# A nanobody against the strands of a cupin domain

A protein surface built mostly of β-strands poses a mixed chemical problem. Aromatic side chains offer nonpolar area to cover, but they lie among charges, amides and backbone groups that need hydrogen-bond partners once water is displaced. The surface here belongs to the (S)-ureidoglycine aminohydrolase cupin domain-containing protein from Prochlorococcus. All structures and binding outcomes below are computed predictions, with no experimental measurement behind them.

Target sequence: MKVLISSPCSASVIIQYGIKSWPIWECEPSKFQWNYPDKEICLIIEGQAKINTQNGDIYVIKAGDLVEFPAGLNCEWEVTKTIKKHYRLGS

Starting nanobody (VHH): EVQLAESGGGLVEPGGSLRLSCAASGRTSGIQVMGWGRQAPGKQRELVATINTGGYTSYVDSVKGRFTISRDNAKNTVYLQMNSLKPEDTAVYYCNAKVIDSDGNMRQSWGQGTQVTVSS

Backbone model:
Amino acid sequence: MKVLISSPCSASVIIQYGIKSWPIWECEPSKFQWNYPDKEICLIIEGQAKINTQNGDIYVIKAGDLVEFPAGLNCEWEVTKTIKKHYRLGS
Amino acid sequence: EVQLAESGGGLVEPGGSLRLSCAASGRTSGIQVMGWGRQAPGKQRELVATINTGGYTSYVDSVKGRFTISRDNAKNTVYLQMNSLKPEDTAVYYCNAKVIDSDGNMRQSWGQGTQVTVSS
């Protein structure tokens, strides 16, 4: 089970997916455990976080990244710089 | 919307203990994570302890080993057991919930806060 990262996300993908119409979420520096019952696709607009998955994989995500969290993922978010992201849950 | 009600704050001597409670009400079915933040005078609010629906916890280093977060799912209530309290722990403590609402939007809710004062 893998987190998929396109770094940076291309402008054509942003337009193709209609990402600018997706809702925005913000989160201050913090640590929390998150479960993904459904897939999330998100474009990181601002900030940085470390994602530590249940199988021990570590991902660093930052402004400009398109990130896909697969359904069934359990991870710890460590937000190191305030995150702002467009996101879409499910398909 | 989720409403959060904190209780259990008070005045305690250094080395003492307090137990905070936070009851969640309203649309609680979407809650993914609950936690405790604190804000000392002149400082930014920081989330110090969290627990998710699976019972997994995270803590900031300054409280690790001294604070324990726990959850009673039947009551939609989280607790913060604060041991070995220090003057630096003096703050207003706020309950936090990270929620996915019925429209699928991610939201955060904060409670009104409860004062914890650690002073001799």

Numbering is sequential along each chain and follows no antibody scheme. At the start, the binder's CDR1 and CDR3 cover target Trp25, Phe32 and Trp34, while CDR2 lies along target Lys31 to Gln33. Each candidate carries changes to the binder and is compared with the reference, the best design up to that point.

## The CDR3 tip and the aromatic patch

With G104W, predicted affinity rises. Binder Gly104 only grazes target Leu89, whereas tryptophan lies against Pro37, Asp38 and Leu89, so the gain plausibly comes from covering more surface. Elsewhere, binder Gln44 gains a hydrogen bond to target Thr82 and binder Arg45 a salt bridge to target Glu28, while binder Met106 loses contact with Leu89. This candidate becomes the reference.

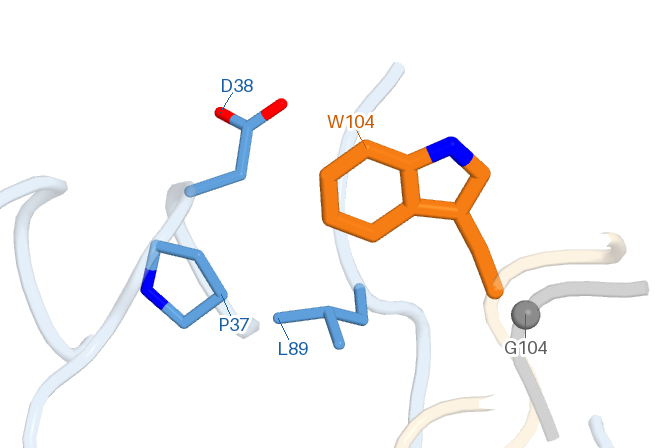
G104W beside target Pro37, Asp38 and Leu89, with the old side chain in gray, the new one in orange and target residues in blue. Each close-up shows one of several predicted models, with close polar atoms joined by dashes; the description keeps to bonds found in a majority of the models.

N52H+Y59W+R107E is expected to be a much weaker binder. The candidate has no reliable placement on the target, so its contacts are unknown. In the reference, binder Asn52 rests on target Gln33 and hydrogen-bonds to Asn35, while binder Tyr59 and Arg107 only brush target Lys31 and Trp25, respectively. Asn52 has the most to lose, but the three changes cannot be separated.

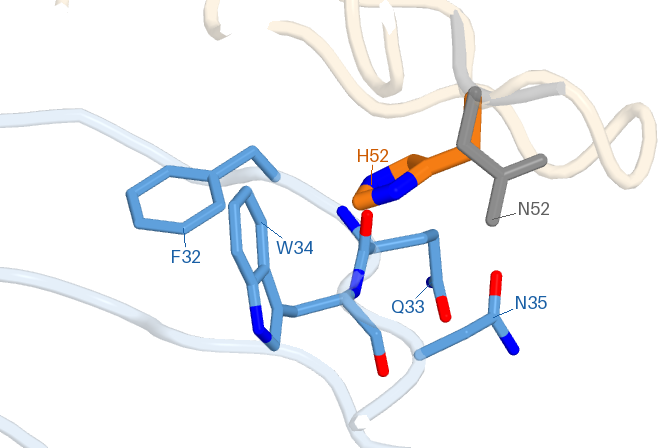
N52H overlaid on the reference pose, with target Phe32, Gln33, Trp34 and Asn35.

V33I sharply reduces predicted binding. Both valine and isoleucine at this CDR1 position touch target Phe32 and Trp34, so the contacts do not explain the drop. The space against these rings may be too tight for an extra carbon.

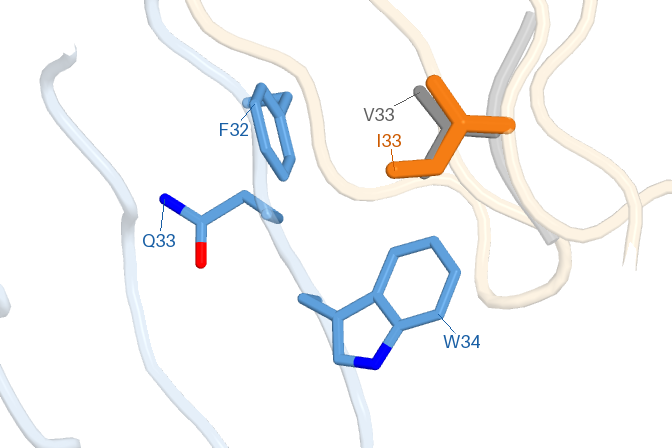
V33I next to target Phe32, Gln33 and Trp34.

Under Q32I+T50F+Q108V, the modelled interface deteriorates severely, and no dependable pose emerges. In the reference, binder Gln32 lies against target Trp34, Thr50 touches target Phe32 and hydrogen-bonds to the Lys31 backbone, and Gln108 hydrogen-bonds to the target's Glu26 backbone. Nonpolar side chains cannot make those bonds, a likely cost, though no single change can be blamed.

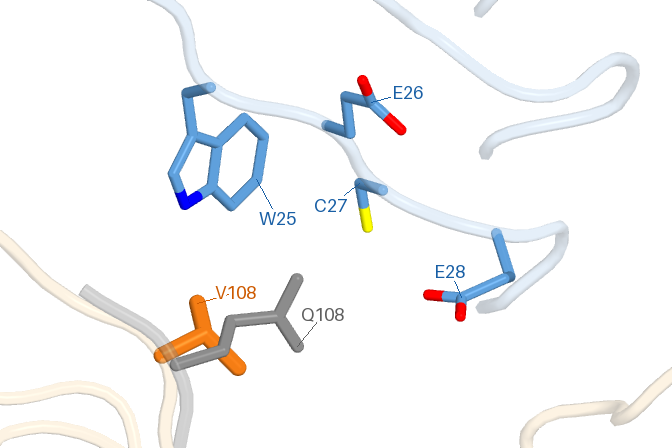
Q108V superimposed on the reference pose, near target Trp25, Glu26, Cys27 and Glu28.

## Around target Pro23, Gln33 and Trp25

N105H leaves predicted binding essentially unchanged. Binder Asn105 skims target Pro23 and Tyr87, and histidine settles against Pro23. That added contact seems to be worth little, and the reference keeps asparagine.

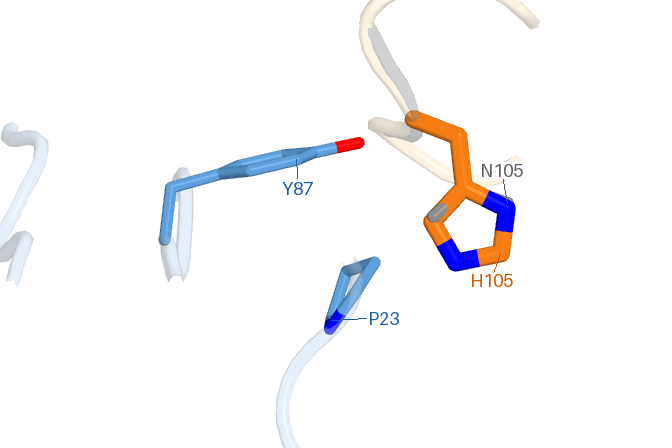
N105H with target Pro23 and Tyr87.

Y56L is expected to be a stronger binder. Tyrosine and leucine at this CDR2 position both rest on target Gln33, so no new partner accounts for the gain. A smaller aliphatic side chain may fit against the glutamine more easily than a rigid ring. Leu56 joins Trp104 in the reference.

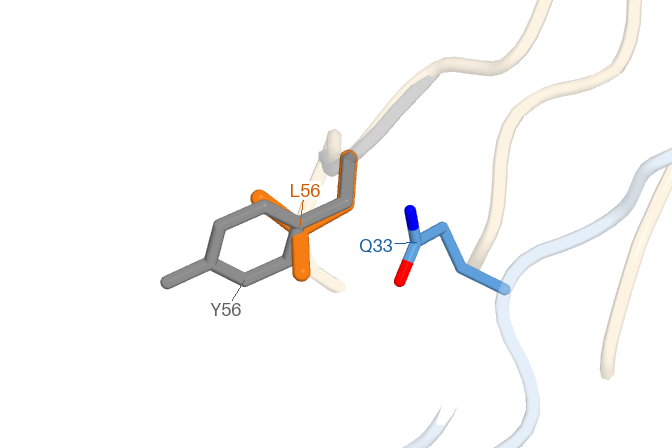
Y56L against target Gln33.

When V33I is made on this reference, predicted affinity falls steeply again. Isoleucine retains valine's contacts with target Phe32 and Trp34. Binder Asp61 gains a salt bridge to target Lys31, but binder Trp104 loses target Pro37 and binder Gln108 loses its contact with target Trp25. These scattered shifts suggest that the larger side chain nudges the whole nanobody out of position.

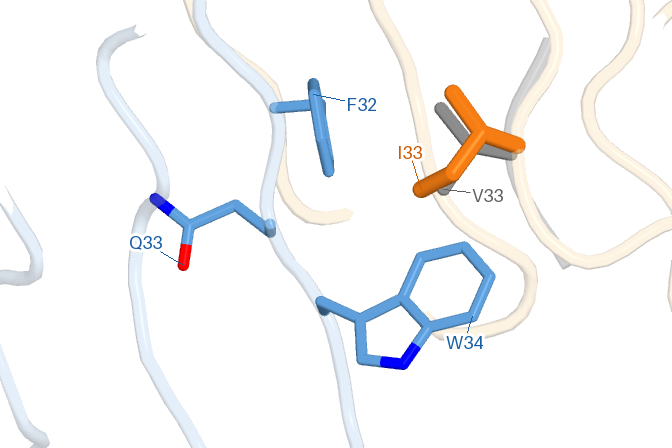
V33I among target Phe32, Gln33 and Trp34.

Q108H greatly reduces predicted binding, and the candidate cannot be placed with confidence. Binder Gln108 lies along target Trp25 and hydrogen-bonds to the Glu26 backbone. Histidine can also form hydrogen bonds, but it is shorter and stiffer, so the reach and geometry of the glutamine probably matter.

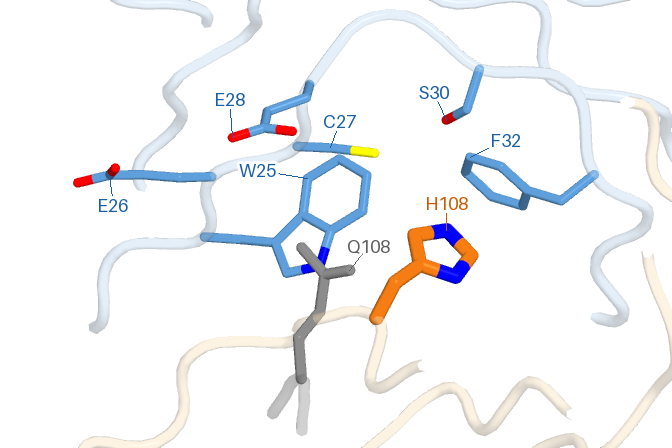
Q108H with target Trp25 to Glu28, Ser30 and Phe32.

N105H, now in the presence of Leu56, again makes no appreciable difference to predicted affinity. As before, histidine exchanges light contact with target Pro23 and Tyr87 for firmer contact with Pro23. The reference stays as it is.

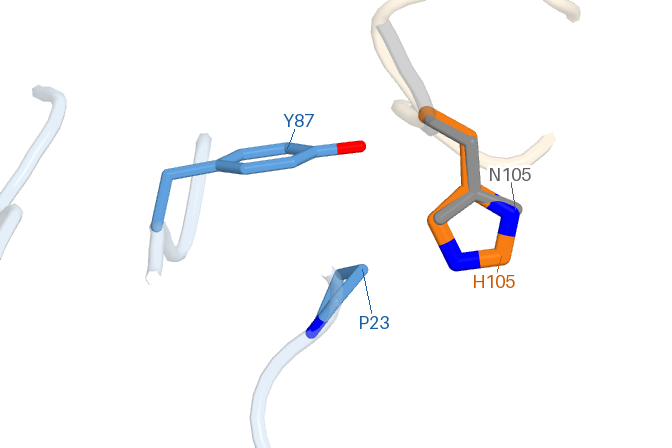
N105H beside target Pro23 and Tyr87.

## CDR2 and CDR3 on either side of target Trp34

The modelled interface improves with G54N+K98M+N105H. Binder Gly54 has no lasting contact, while asparagine hydrogen-bonds to target Asn35. Binder Lys98 touches target Trp25, Phe32 and Trp34; methionine keeps Phe32 and Trp34 and may spare the cost of burying a charge among them. His105 again meets target Pro23. Because N105H alone is neutral, the gain more likely comes from the other changes, though neither is tested alone. All three pass into the reference.

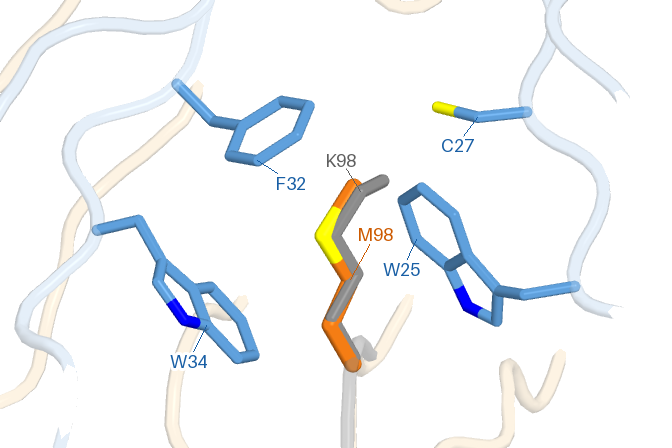
K98M with target Trp25, Cys27, Phe32 and Trp34.

Predicted affinity falls with L56D+S102R+W104G. Binder position 56 still touches target Gln33, now with a charged side chain, and neither serine nor arginine at 102 holds a steady contact. Replacing Trp104 gives up its cover of target Pro37, Asp38 and Leu89 for glancing contact with Tyr87 and Leu89, and binder Ile100 also loses Pro37. The decline fits the earlier benefit of G104W, although the other changes may contribute.

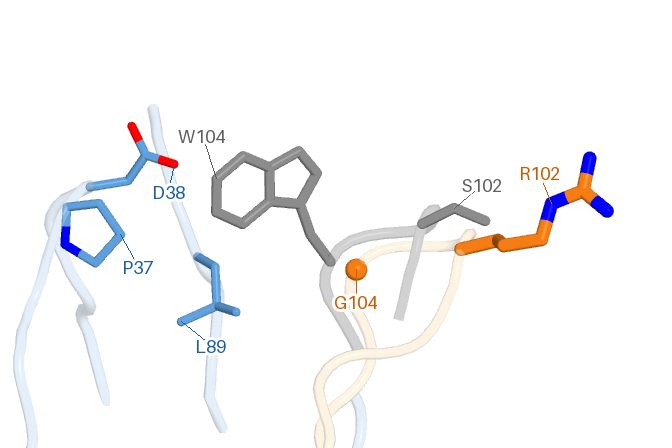
W104G and S102R, with target Pro37, Asp38 and Leu89.

L56W is expected to be a weaker binder. Tryptophan keeps leucine's contact with target Gln33 and reaches target Asn74, while binder Asn52 gains a hydrogen bond to the Gln33 backbone. The added contacts do not explain the result, but it agrees with the earlier preference for leucine over tyrosine.

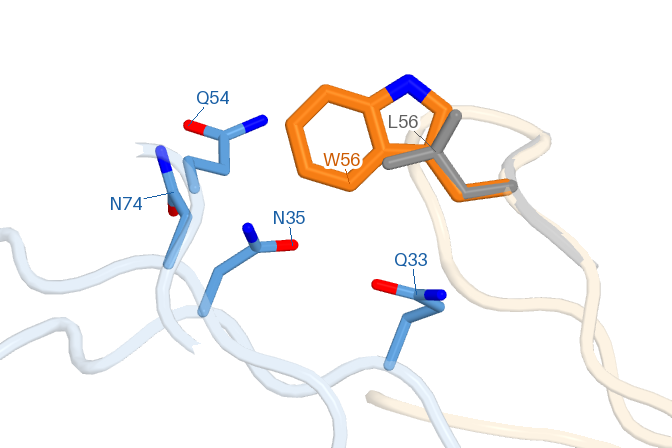
L56W with target Gln33, Asn35, Gln54 and Asn74.

N54Y leaves predicted affinity about where it is. The hydrogen bond from binder Asn54 to target Asn35 gives way to a ring resting on the same residue. Either the two interactions are worth about the same or this position contributes little. Asn54 stays.

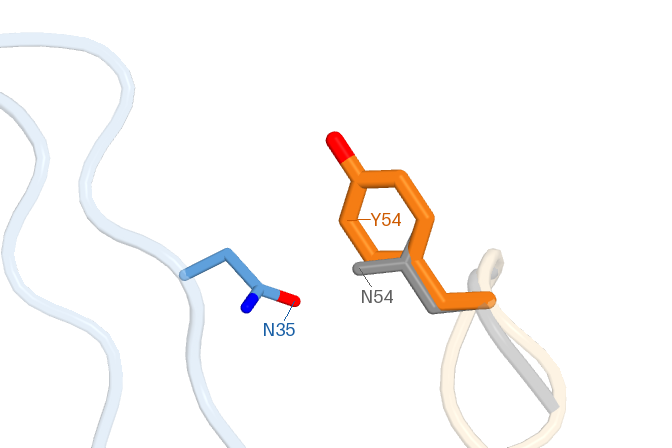
N54Y beside target Asn35.

## The strand from target Lys31 to the Pro37 loop

S58R brings a large fall in predicted affinity, with no trustworthy pose. Binder Ser58 sits against target Lys31 and hydrogen-bonds to Gln33 and Glu76. Arginine could in principle pair with the glutamate, but it is probably too long for a space that serine already spans, and it would bring positive charge close to Lys31.

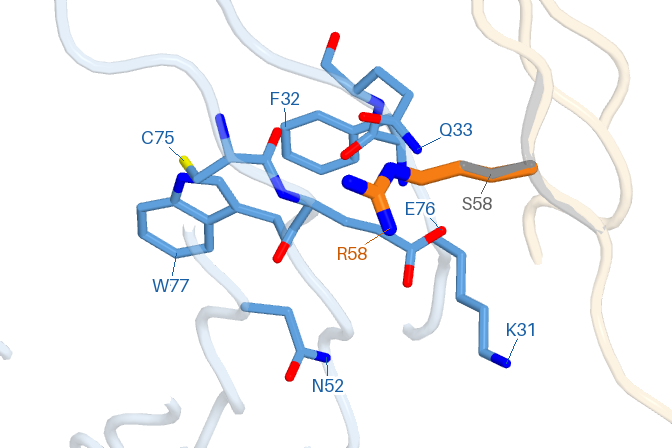
S58R overlaid on the reference pose, with target Lys31 to Gln33, Asn52 and Cys75 to Trp77.

Predicted binding holds roughly steady with I100L. Binder Ile100 touches target Trp34, Pro37 and Leu89, and leucine keeps Pro37 and Leu89. The position appears to tolerate either branching pattern, and the reference retains isoleucine.

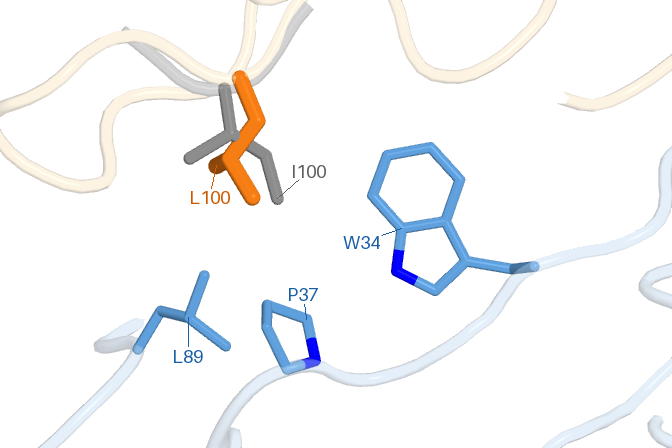
I100L with target Trp34, Pro37 and Leu89.

T50Y is expected to bind far more weakly, and its position on the target is unresolved. Binder Thr50 hydrogen-bonds to the target's Lys31 backbone and touches Phe32. Tyrosine carries its hydroxyl much farther out, on a ring that probably has no room here. The earlier candidate containing T50F is consistent with this reading.

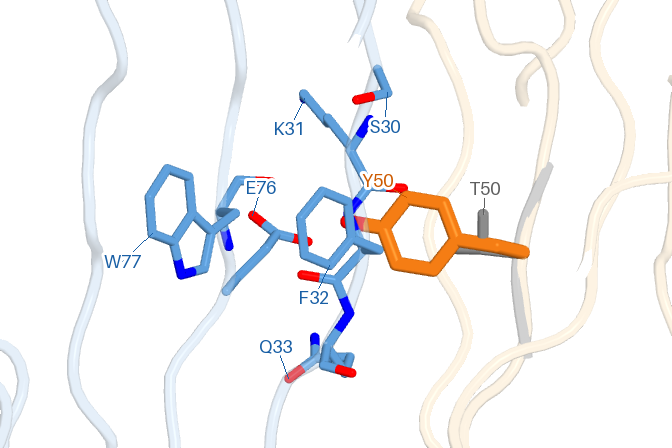
T50Y superimposed on the reference pose, with target Ser30 to Gln33, Glu76 and Trp77.

L56F reduces predicted binding. Phenylalanine, like leucine, lies against target Gln33, so the contacts offer no explanation. Tyrosine, tryptophan and phenylalanine all rank below leucine here, which suggests that an aromatic ring suits this spot less well.

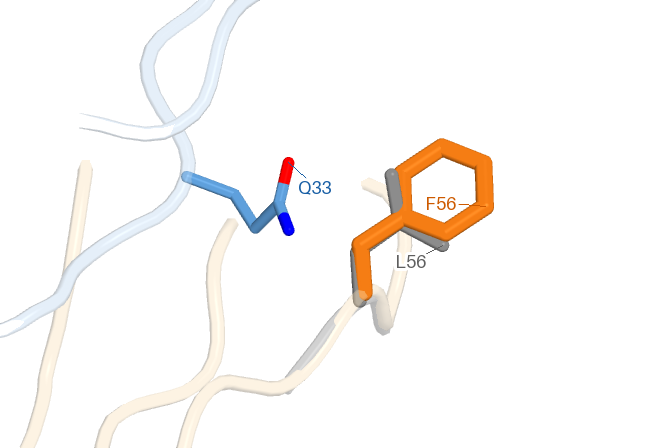
L56F against target Gln33.

## The whole interface

The best design is G54N+Y56L+K98M+G104W+N105H. Its modelled interface is confident, and it is expected to be a much stronger binder than the starting nanobody.

Final sequence: EVQLAESGGGLVEPGGSLRLSCAASGRTSGIQVMGWGRQAPGKQRELVATINTNGLTSYVDSVKGRFTISRDNAKNTVYLQMNSLKPEDTAVYYCNAMVIDSDWHMRQSWGQGTQVTVSS

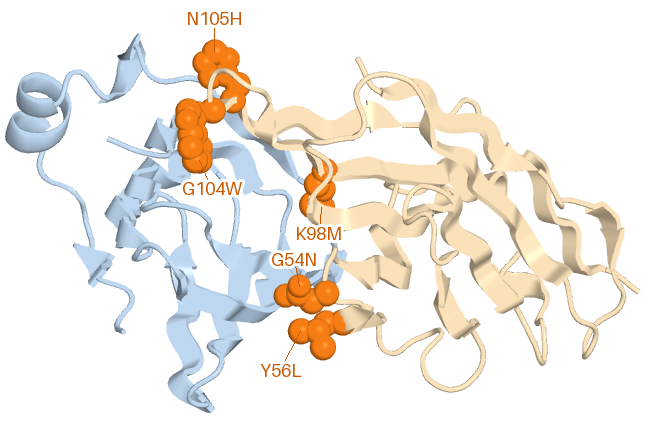
The final complex, with the target in pale blue, the binder in pale orange and the side chains that differ from the start as orange spheres.

The predictions favor a largely nonpolar cover for the target's aromatic patch and its adjoining loop. Binder Val33, Met98, Ile100 and Met106 gather around target Trp34, with Met106 also reaching Trp25 and making a backbone hydrogen bond to Tyr87. Added bulk pays at binder position 104, where tryptophan spans target Pro37, Asp38 and Leu89. Position 100 accepts isoleucine or leucine, but position 33 needs to stay as compact as valine.

Along the strands, the predictions favor polar side chains of the appropriate length: binder Thr50 for the target's Lys31 backbone, Ser58 for Gln33 and Glu76, and Gln108 for the Glu26 backbone. Binder Asn52, which hydrogen-bonds to target Asn35, is prudent to keep, though it is never changed alone. Leucine is the preferred partner for target Gln33 at position 56, while positions 54 and 105 allow some variety. The changes to avoid are aromatic rings at 50 and 56, isoleucine at 33, arginine at 58 and histidine at 108.